The target is tail fiber component K of a prophage from Gammaproteobacteria, with this sequence: MTETESAILAHARRCAPAESCGFVVRTPEGESYFPCVNISGEPEDYFRMAPEDWLQAEMQGEIVALVHSHPSGLPWLSEADRRLQVQSDLPWWLVCRGAIHKFRCVPHLTGRRFEHGVTDCYALFRTLIICGD

The site combines a helical surface with neighboring loops and strands. The starting design is a 78-residue minibinder: MSDREYLEIIARVARELIAEQGPSPGARRRLEIRAASAEELLRSGRPTSFADYAALVDARLSSGRRRRAAFVLFVKER

A model of the two together, with the target as the first chain:
Amino acid sequence: MTETESAILAHARRCAPAESCGFVVRTPEGESYFPCVNISGEPEDYFRMAPEDWLQAEMQGEIVALVHSHPSGLPWLSEADRRLQVQSDLPWWLVCRGAIHKFRCVPHLTGRRFEHGVTDCYALFRTLIICGD
Amino acid sequence: MSDREYLEIIARVARELIAEQGPSPGARRRLEIRAASAEELLRSGRPTSFADYAALVDARLSSGRRRRAAFVLFVKER
Repeated sequence: MTETESAILAHARRCAPAESCGFVVRTPEGESYFPCVNISGEPEDYFRMAPEDWLQAEMQGEIVALVHSHPSGLPWLSEADRRLQVQSDLPWWLVCRGAIHKFRCVPHLTGRRFEHGVTDCYALFRTLIICGD
Repeated sequence: MSDREYLEIIARVARELIAEQGPSPGARRRLEIRAASAEELLRSGRPTSFADYAALVDARLSSGRRRRAAFVLFVKER
């Protein structure tokens, strides 16, 4: 078990029964865990990262995974989680019952409609055109 | 916290980090894009949303090895 994984598990234990959240960051010294404060109004069921923590993680290096915990014991990402994972284009690591479950980013459907770039570019273009006019 | 207030924090904190902590060239670029995008939406006078911000930042960061959507604060359902 790596130092990064140990820090992730320790953070989840400290936050329980609230959900922990944070990032795995690649720095010049190597991979490390950057813990974030969960600022959700209902932190036992939801997480919301403080923007200050998110920006500090960006300062430290390249974010390579999003991490959160399920104190409830649910060992998989919800459909809503998966939609946001696609937007993040990151692996998400989930702490559940003292173990870390790693989920790579996978397009939901047959690939063509959700291939990288095409879907994002179309959605961005449409948003900018409609909102900007 | 409203989406507008969130964008105001992003712009302020990103600029402060750049000025105070001397980021690497890559980190500076990312923080500058995030700050400038938030500032642009805040100046537009239109209702702001984090979704619009995320889409704008993603388009501007997409010149890298792979596209990344902007991170979204996340609510996990039971």

Binder Tyr6, Ile9, Ile10, Val13 and Leu17, in the first helix, lie along the target helix from Pro51 to Met59. In the binder's second helix, Arg30 and Arg34 form salt bridges with target Glu58, while its tail reaches target Phe47, Leu84 and Trp92. All structures and binding changes here are computed, not measured. Each design makes replacements in the reference, the best binder so far.

The first design, carrying arginine 30 to tyrosine and alanine 59 to isoleucine, is predicted to bind far worse than the reference. Binder Arg30 pairs with target Glu58 and hydrogen-bonds to the backbone of Glu58 and Gly61, whereas binder Ala59 has no stable contact. Losing the positive charge is a plausible cause, but the variant cannot be placed reliably and neither replacement is tested alone.

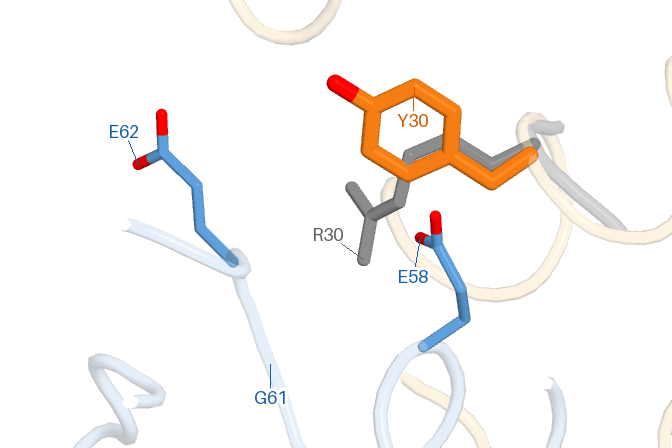
Arginine 30 (gray) to tyrosine (orange), overlaid on the reference pose, with target Glu58, Gly61 and Glu62 (blue). These views use one predicted model apiece and draw its polar contacts as dashes; the discussion ignores those that don't recur across predictions.

For alanine 14 to methionine with leucine 17 to isoleucine, the predicted effect on binding is strongly unfavorable. Binder Ala14 grazes target Leu55, and binder Leu17 rests on target Leu55, Gln56 and Met59. Methionine may crowd this space and beta-branched isoleucine may fit poorly, though no dependable structure confirms either idea.

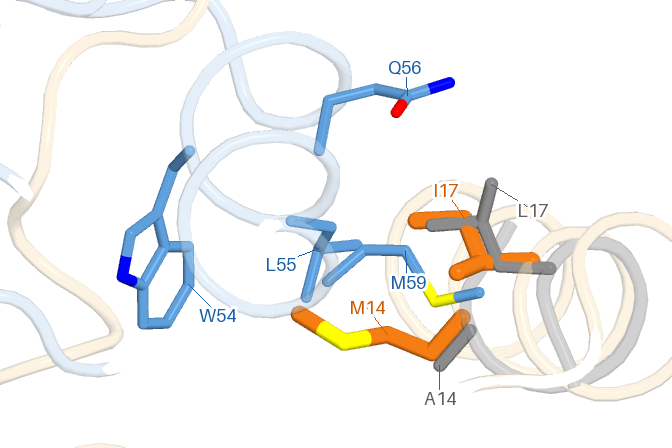
Alanine 14 to methionine and leucine 17 to isoleucine, overlaid near target Leu55, Gln56 and Met59.

Changing isoleucine 10 to methionine and leucine 17 to threonine greatly loosens the modelled grip. Binder Ile10 lies against target Trp54 in the reference. The new arrangement is uncertain, but a more flexible side chain there and a smaller, polar one at position 17 could both weaken hydrophobic packing.

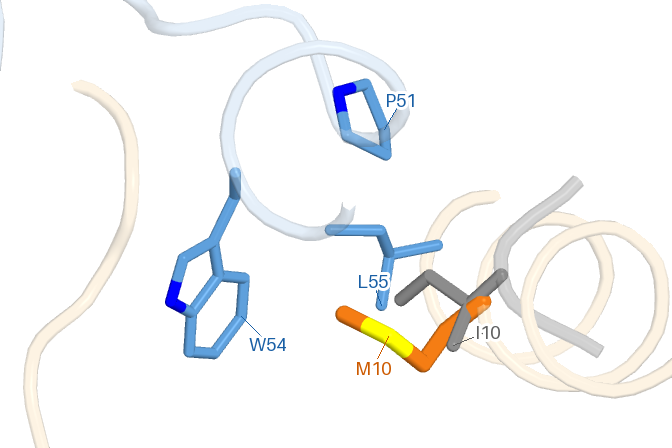
Isoleucine 10 to methionine, with target Pro51, Trp54 and Leu55.

With tyrosine 6 to glutamate, leucine 17 to phenylalanine, glutamine 21 to alanine and phenylalanine 71 to arginine, the binder is predicted to underperform the reference. Charges replace the rings that meet target Pro51 and Ser88, and the other replacements reshape the cover over target Met59. Without a trustworthy pose, their effects remain unclear.

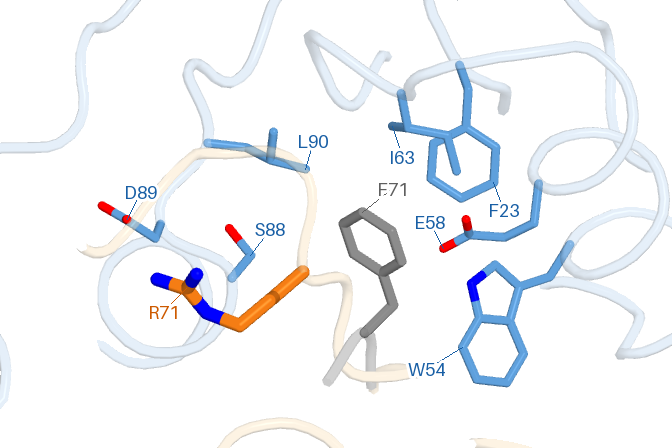
Phenylalanine 71 to arginine, overlaid near target Trp54, Ser88 and Asp89.

The computed effect of valine 13 to proline, proline 23 to valine, alanine 69 to serine and alanine 70 to tyrosine is strongly unfavorable. Binder Val13 contacts target Glu52 and Leu55, while binder Pro23 and Ala69 meet target Met59 and Ser88, respectively. The new contacts are unresolved, but proline lacks a backbone amide hydrogen and may disrupt the first helix.

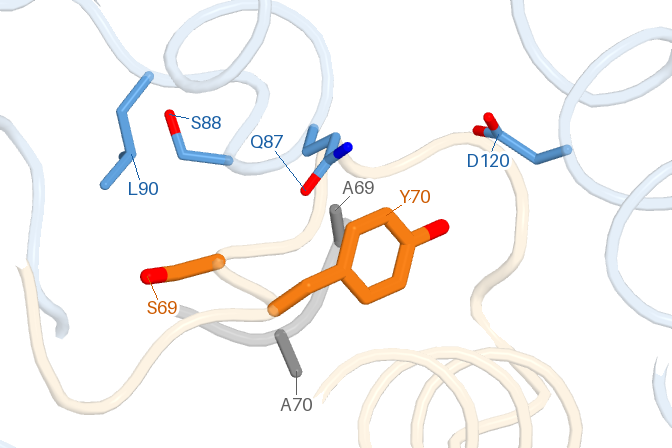
Alanine 69 to serine and alanine 70 to tyrosine, overlaid near target Gln87, Ser88 and Leu90.

Changing alanine 51 to aspartate and leucine 56 to valine greatly tightens the predicted grip. Both sit in the binder's third helix, without lasting target contact before or after. The pose shifts, however, and binder Met1, Ile10 and Arg30 gain packing against target Ile39, Pro51 and Glu58, respectively. The benefit seems indirect, perhaps arising from how the helices settle together. Both replacements carry forward in the new reference.

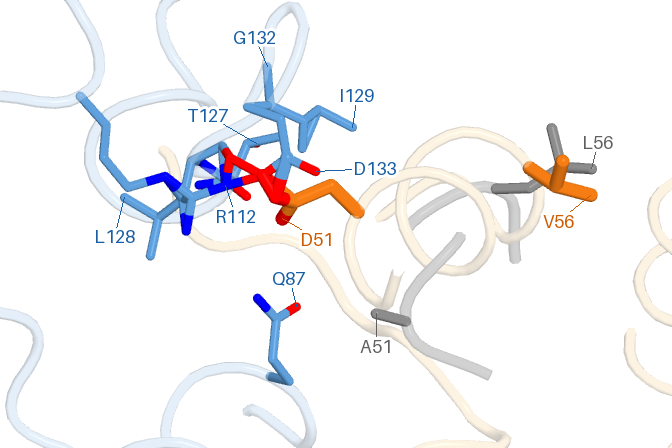
Alanine 51 to aspartate and leucine 56 to valine, the old binder overlaid on the new pose, with target Gln87, Arg112 and Leu128.

A design carrying leucine 17 to phenylalanine, arginine 30 to glutamine, leucine 31 to methionine and valine 75 to isoleucine falls far below this reference in predicted binding. Both original leucines cover target Leu55 and Met59, and the valine meets target Phe47 and Leu84. No reliable pose emerges, but glutamine, like tyrosine earlier, cannot keep the salt bridge to target Glu58.

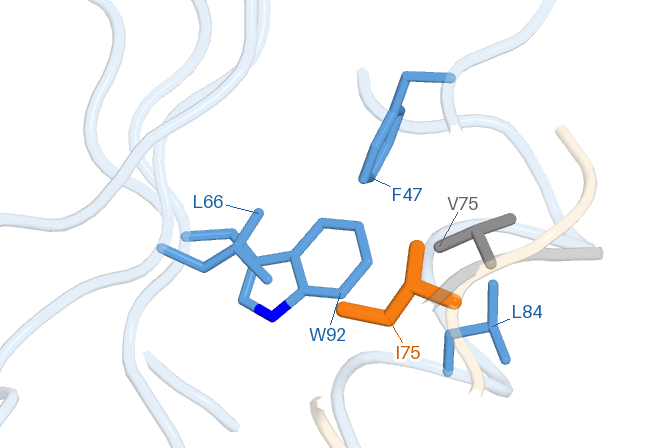
Valine 75 to isoleucine, with target Phe47, Leu66, Leu84 and Trp92.

For tyrosine 6 to lysine with alanine 55 to glutamine, the modelled effect is strongly unfavorable. In the reference, binder Tyr6 nestles among target Arg48, Pro51 and Trp54 and hydrogen-bonds to the backbone of Met49. Lysine keeps none of this, and binder position 55 stays off the interface. As the pose moves, binder Met1 loses its hold on target Ile39 and Arg48, and binder Asp3 loses its salt bridge to that arginine. Packing gained further along the helix does not compensate, suggesting that the ring anchors the binder's N-terminus.

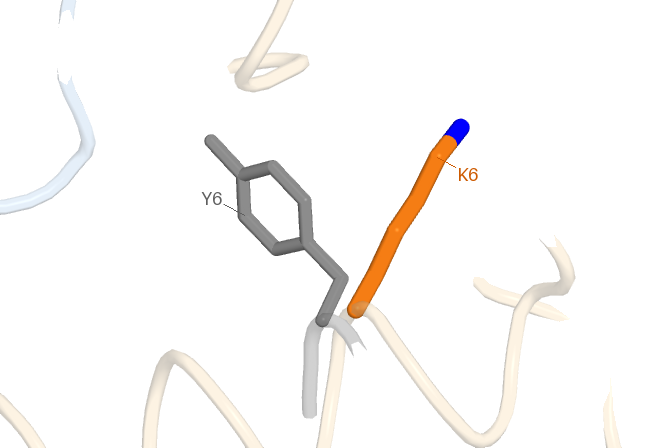
Tyrosine 6 to lysine, the old binder overlaid on the new pose, with no target residue near enough to draw.

Changing arginine 67 to glutamine and leucine 73 to tryptophan leaves the expected grip about the same. Binder position 67 only brushes target Asp89 either way. In a shifted pose, tryptophan keeps leucine's contacts with target Phe23 and Leu66 and adds others, including Met49, Trp54 and Leu90. The contacts do not explain why this brings no gain, and the reference stands.

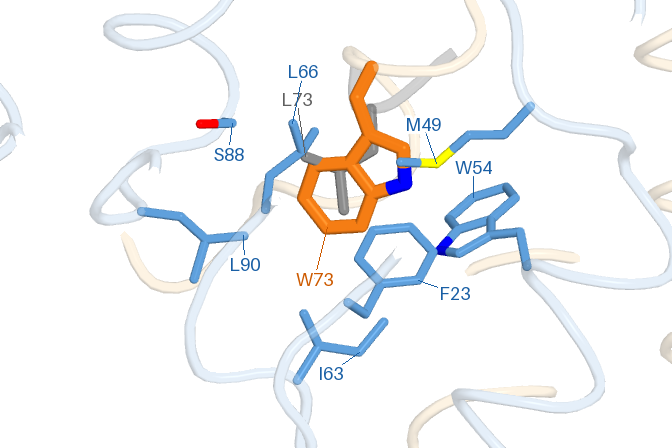
Leucine 73 to tryptophan, with target Phe23, Met49, Trp54 and Leu66.

With aspartate 3 to glutamine, alanine 70 to leucine, valine 75 to tyrosine and arginine 78 to tyrosine, the binder trails the reference in computed binding. Binder Leu70 gains packing on target Phe23, Ser88 and Leu90, and binder Tyr78 still meets target Tyr46. However, position 3 loses its salt bridge to target Arg48, and position 75 leaves target Phe47 and Leu84. These losses may outweigh the gains.

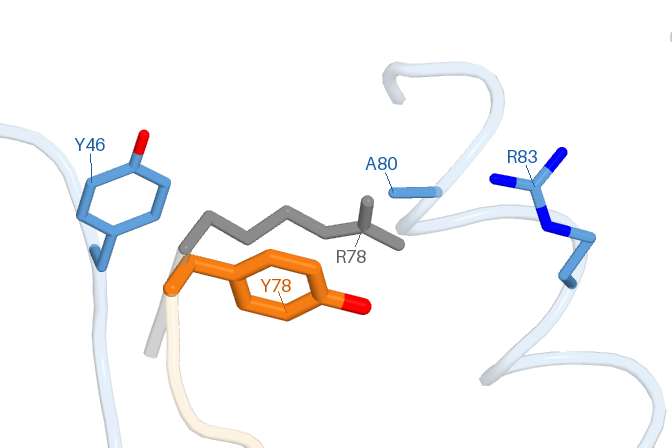
Arginine 78 to tyrosine, with target Tyr46, Ala80 and Arg83.

The predicted effect of tyrosine 6 to threonine, leucine 17 to isoleucine, alanine 55 to isoleucine and phenylalanine 74 to glutamate is strongly unfavorable. Threonine is probably too short to reproduce binder Tyr6's contacts, and position 17 changes shape beside target Leu55 and Met59. Binder Phe74 only skims target Arg48 in the reference. The variant's placement is too uncertain to settle the cause.

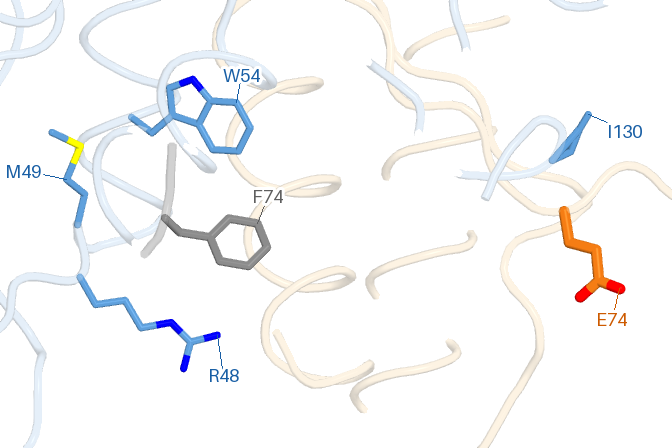
Phenylalanine 74 to glutamate, overlaid near target Arg48, Met49 and Trp54.

Changing arginine 65 to tryptophan and arginine 78 to phenylalanine loosens the modelled grip. Binder position 65 has no persistent partner in either form, while position 78 loses its packing on target Tyr46 as the pose shifts. That loss may contribute, since neither new ring finds a place on the target.

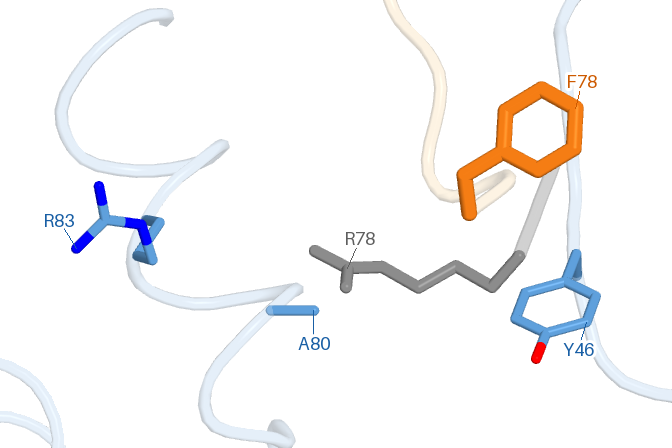
Arginine 78 to phenylalanine, with target Tyr46, Ala80 and Arg83.

A design carrying arginine 66 to glutamine, arginine 67 to valine, leucine 73 to methionine and phenylalanine 74 to isoleucine roughly matches the reference in predicted binding. The tail trades partners: positions 66 and 67 move to target Gly132 and Cys131, position 73 leaves target Phe23 and Leu66, and position 74 settles on target Met49 and Trp54. The exchanges appear to balance, and none is kept.

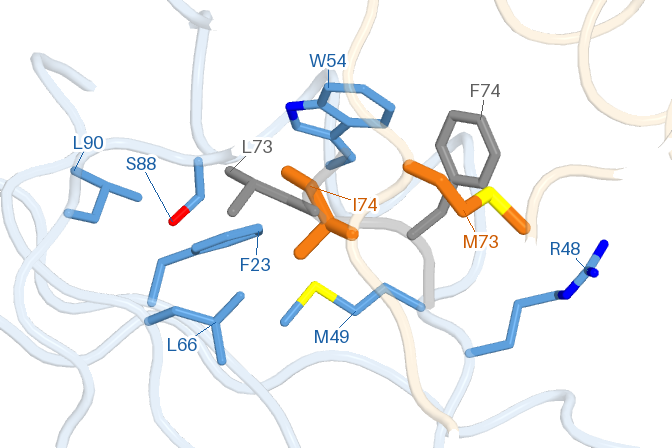
Leucine 73 to methionine and phenylalanine 74 to isoleucine, with target Arg48, Met49 and Trp54.

For isoleucine 9 to valine, arginine 34 to glutamine, phenylalanine 50 to leucine and alanine 70 to leucine, the computed effect is strongly unfavorable. Binder Val9 preserves contact with target Pro51 and Glu52, and binder Leu70 makes only glancing contacts. Position 34 still meets target Trp54 but gives up Leu55 and the Glu58 salt bridge, while position 50 leaves target Leu84 and Gln87. Losses at either position could explain the drop.

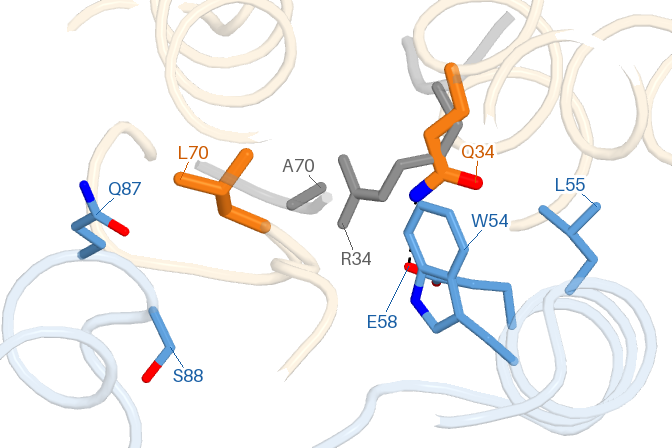
Arginine 34 to glutamine and alanine 70 to leucine, with target Trp54, Glu58 and Ser88.

Changing tyrosine 6 to glutamate, arginine 65 to lysine, arginine 66 to threonine and glutamate 77 to lysine greatly weakens the predicted grip. Binder Glu6 forms a salt bridge with target Arg48, but the ring's packing disappears, and binder Met1 and Asp3 lose their bonds to that arginine. Position 66 also releases target Val86 and Pro107. A new charge pair apparently cannot repay these losses.

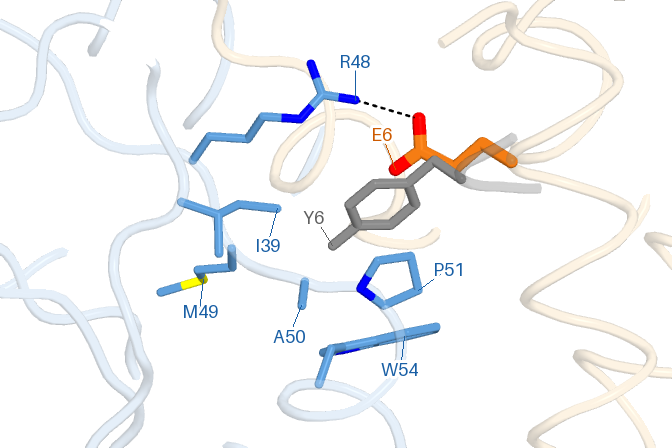
Tyrosine 6 to glutamate, with target Arg48, Met49, Pro51 and Trp54.

With glycine 26 to alanine, aspartate 58 to threonine, arginine 60 to threonine and glutamate 77 to histidine, the binder is predicted to outperform the reference. None of the original residues holds the target steadily, and afterward only binder His77 lightly touches it, at target Tyr46 and Ala80. These contacts hardly explain the gain, although the pose shifts and alanine may steady the second helix. All four replacements are kept.

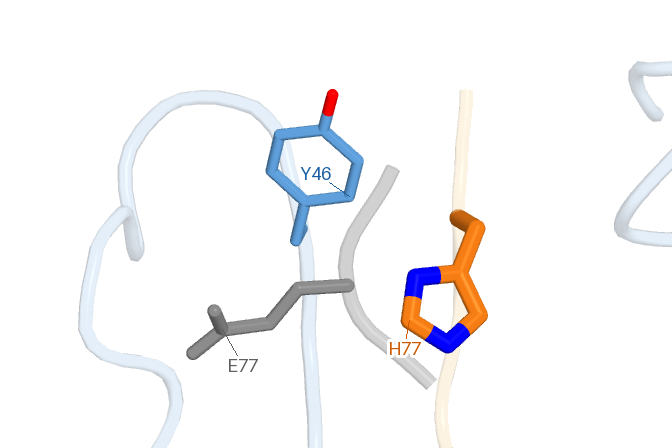
Glutamate 77 to histidine, the old binder overlaid on the new pose, with target Tyr46.

This last design, which also inherits Asp51 and Val56, is the best overall, with a confidently modelled interface and far better predicted binding than the start: MSDREYLEIIARVARELIAEQGPSPAARRRLEIRAASAEELLRSGRPTSFDDYAAVVTATLSSGRRRRAAFVLFVKHR

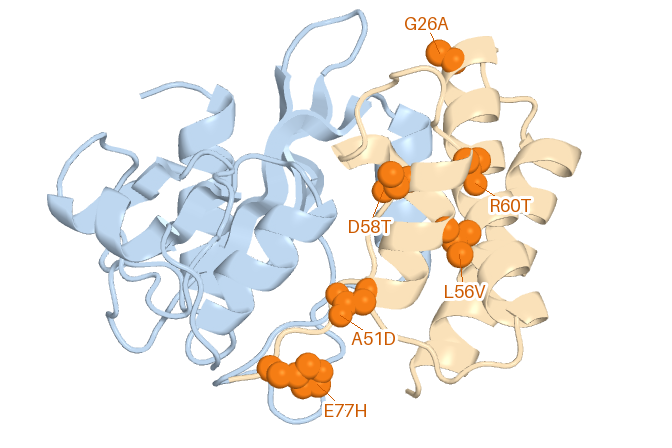
The final complex, with the target pale blue, the binder pale orange and side chains changed from the start as orange spheres.

The predictions favor a hydrophobic face against target Pro51, Trp54, Leu55 and Met59, supplied by binder Ile9, Ile10, Val13, a small Ala14, Leu17 and Leu31. At one end they favor binder Tyr6, with its ring and hydrogen bond, and an acidic Asp3 opposite target Arg48. At the other they favor long, positive side chains, binder Arg30 and Arg34, around target Glu58. Binder Phe50 adds aromatic packing on target Leu84 and Gln87, as binder Phe74 does on target Phe47, Leu66 and Trp92, though the tail tolerates some hydrophobic exchanges.

They argue against replacing binder Tyr6 or Leu17, neutralizing Arg30 or Arg34, or putting proline in the first helix, with the caution that every such replacement comes alongside others. Designs with larger rings in the tail bring no computed gain. The favored designs preserve the main contacts and vary positions outside them.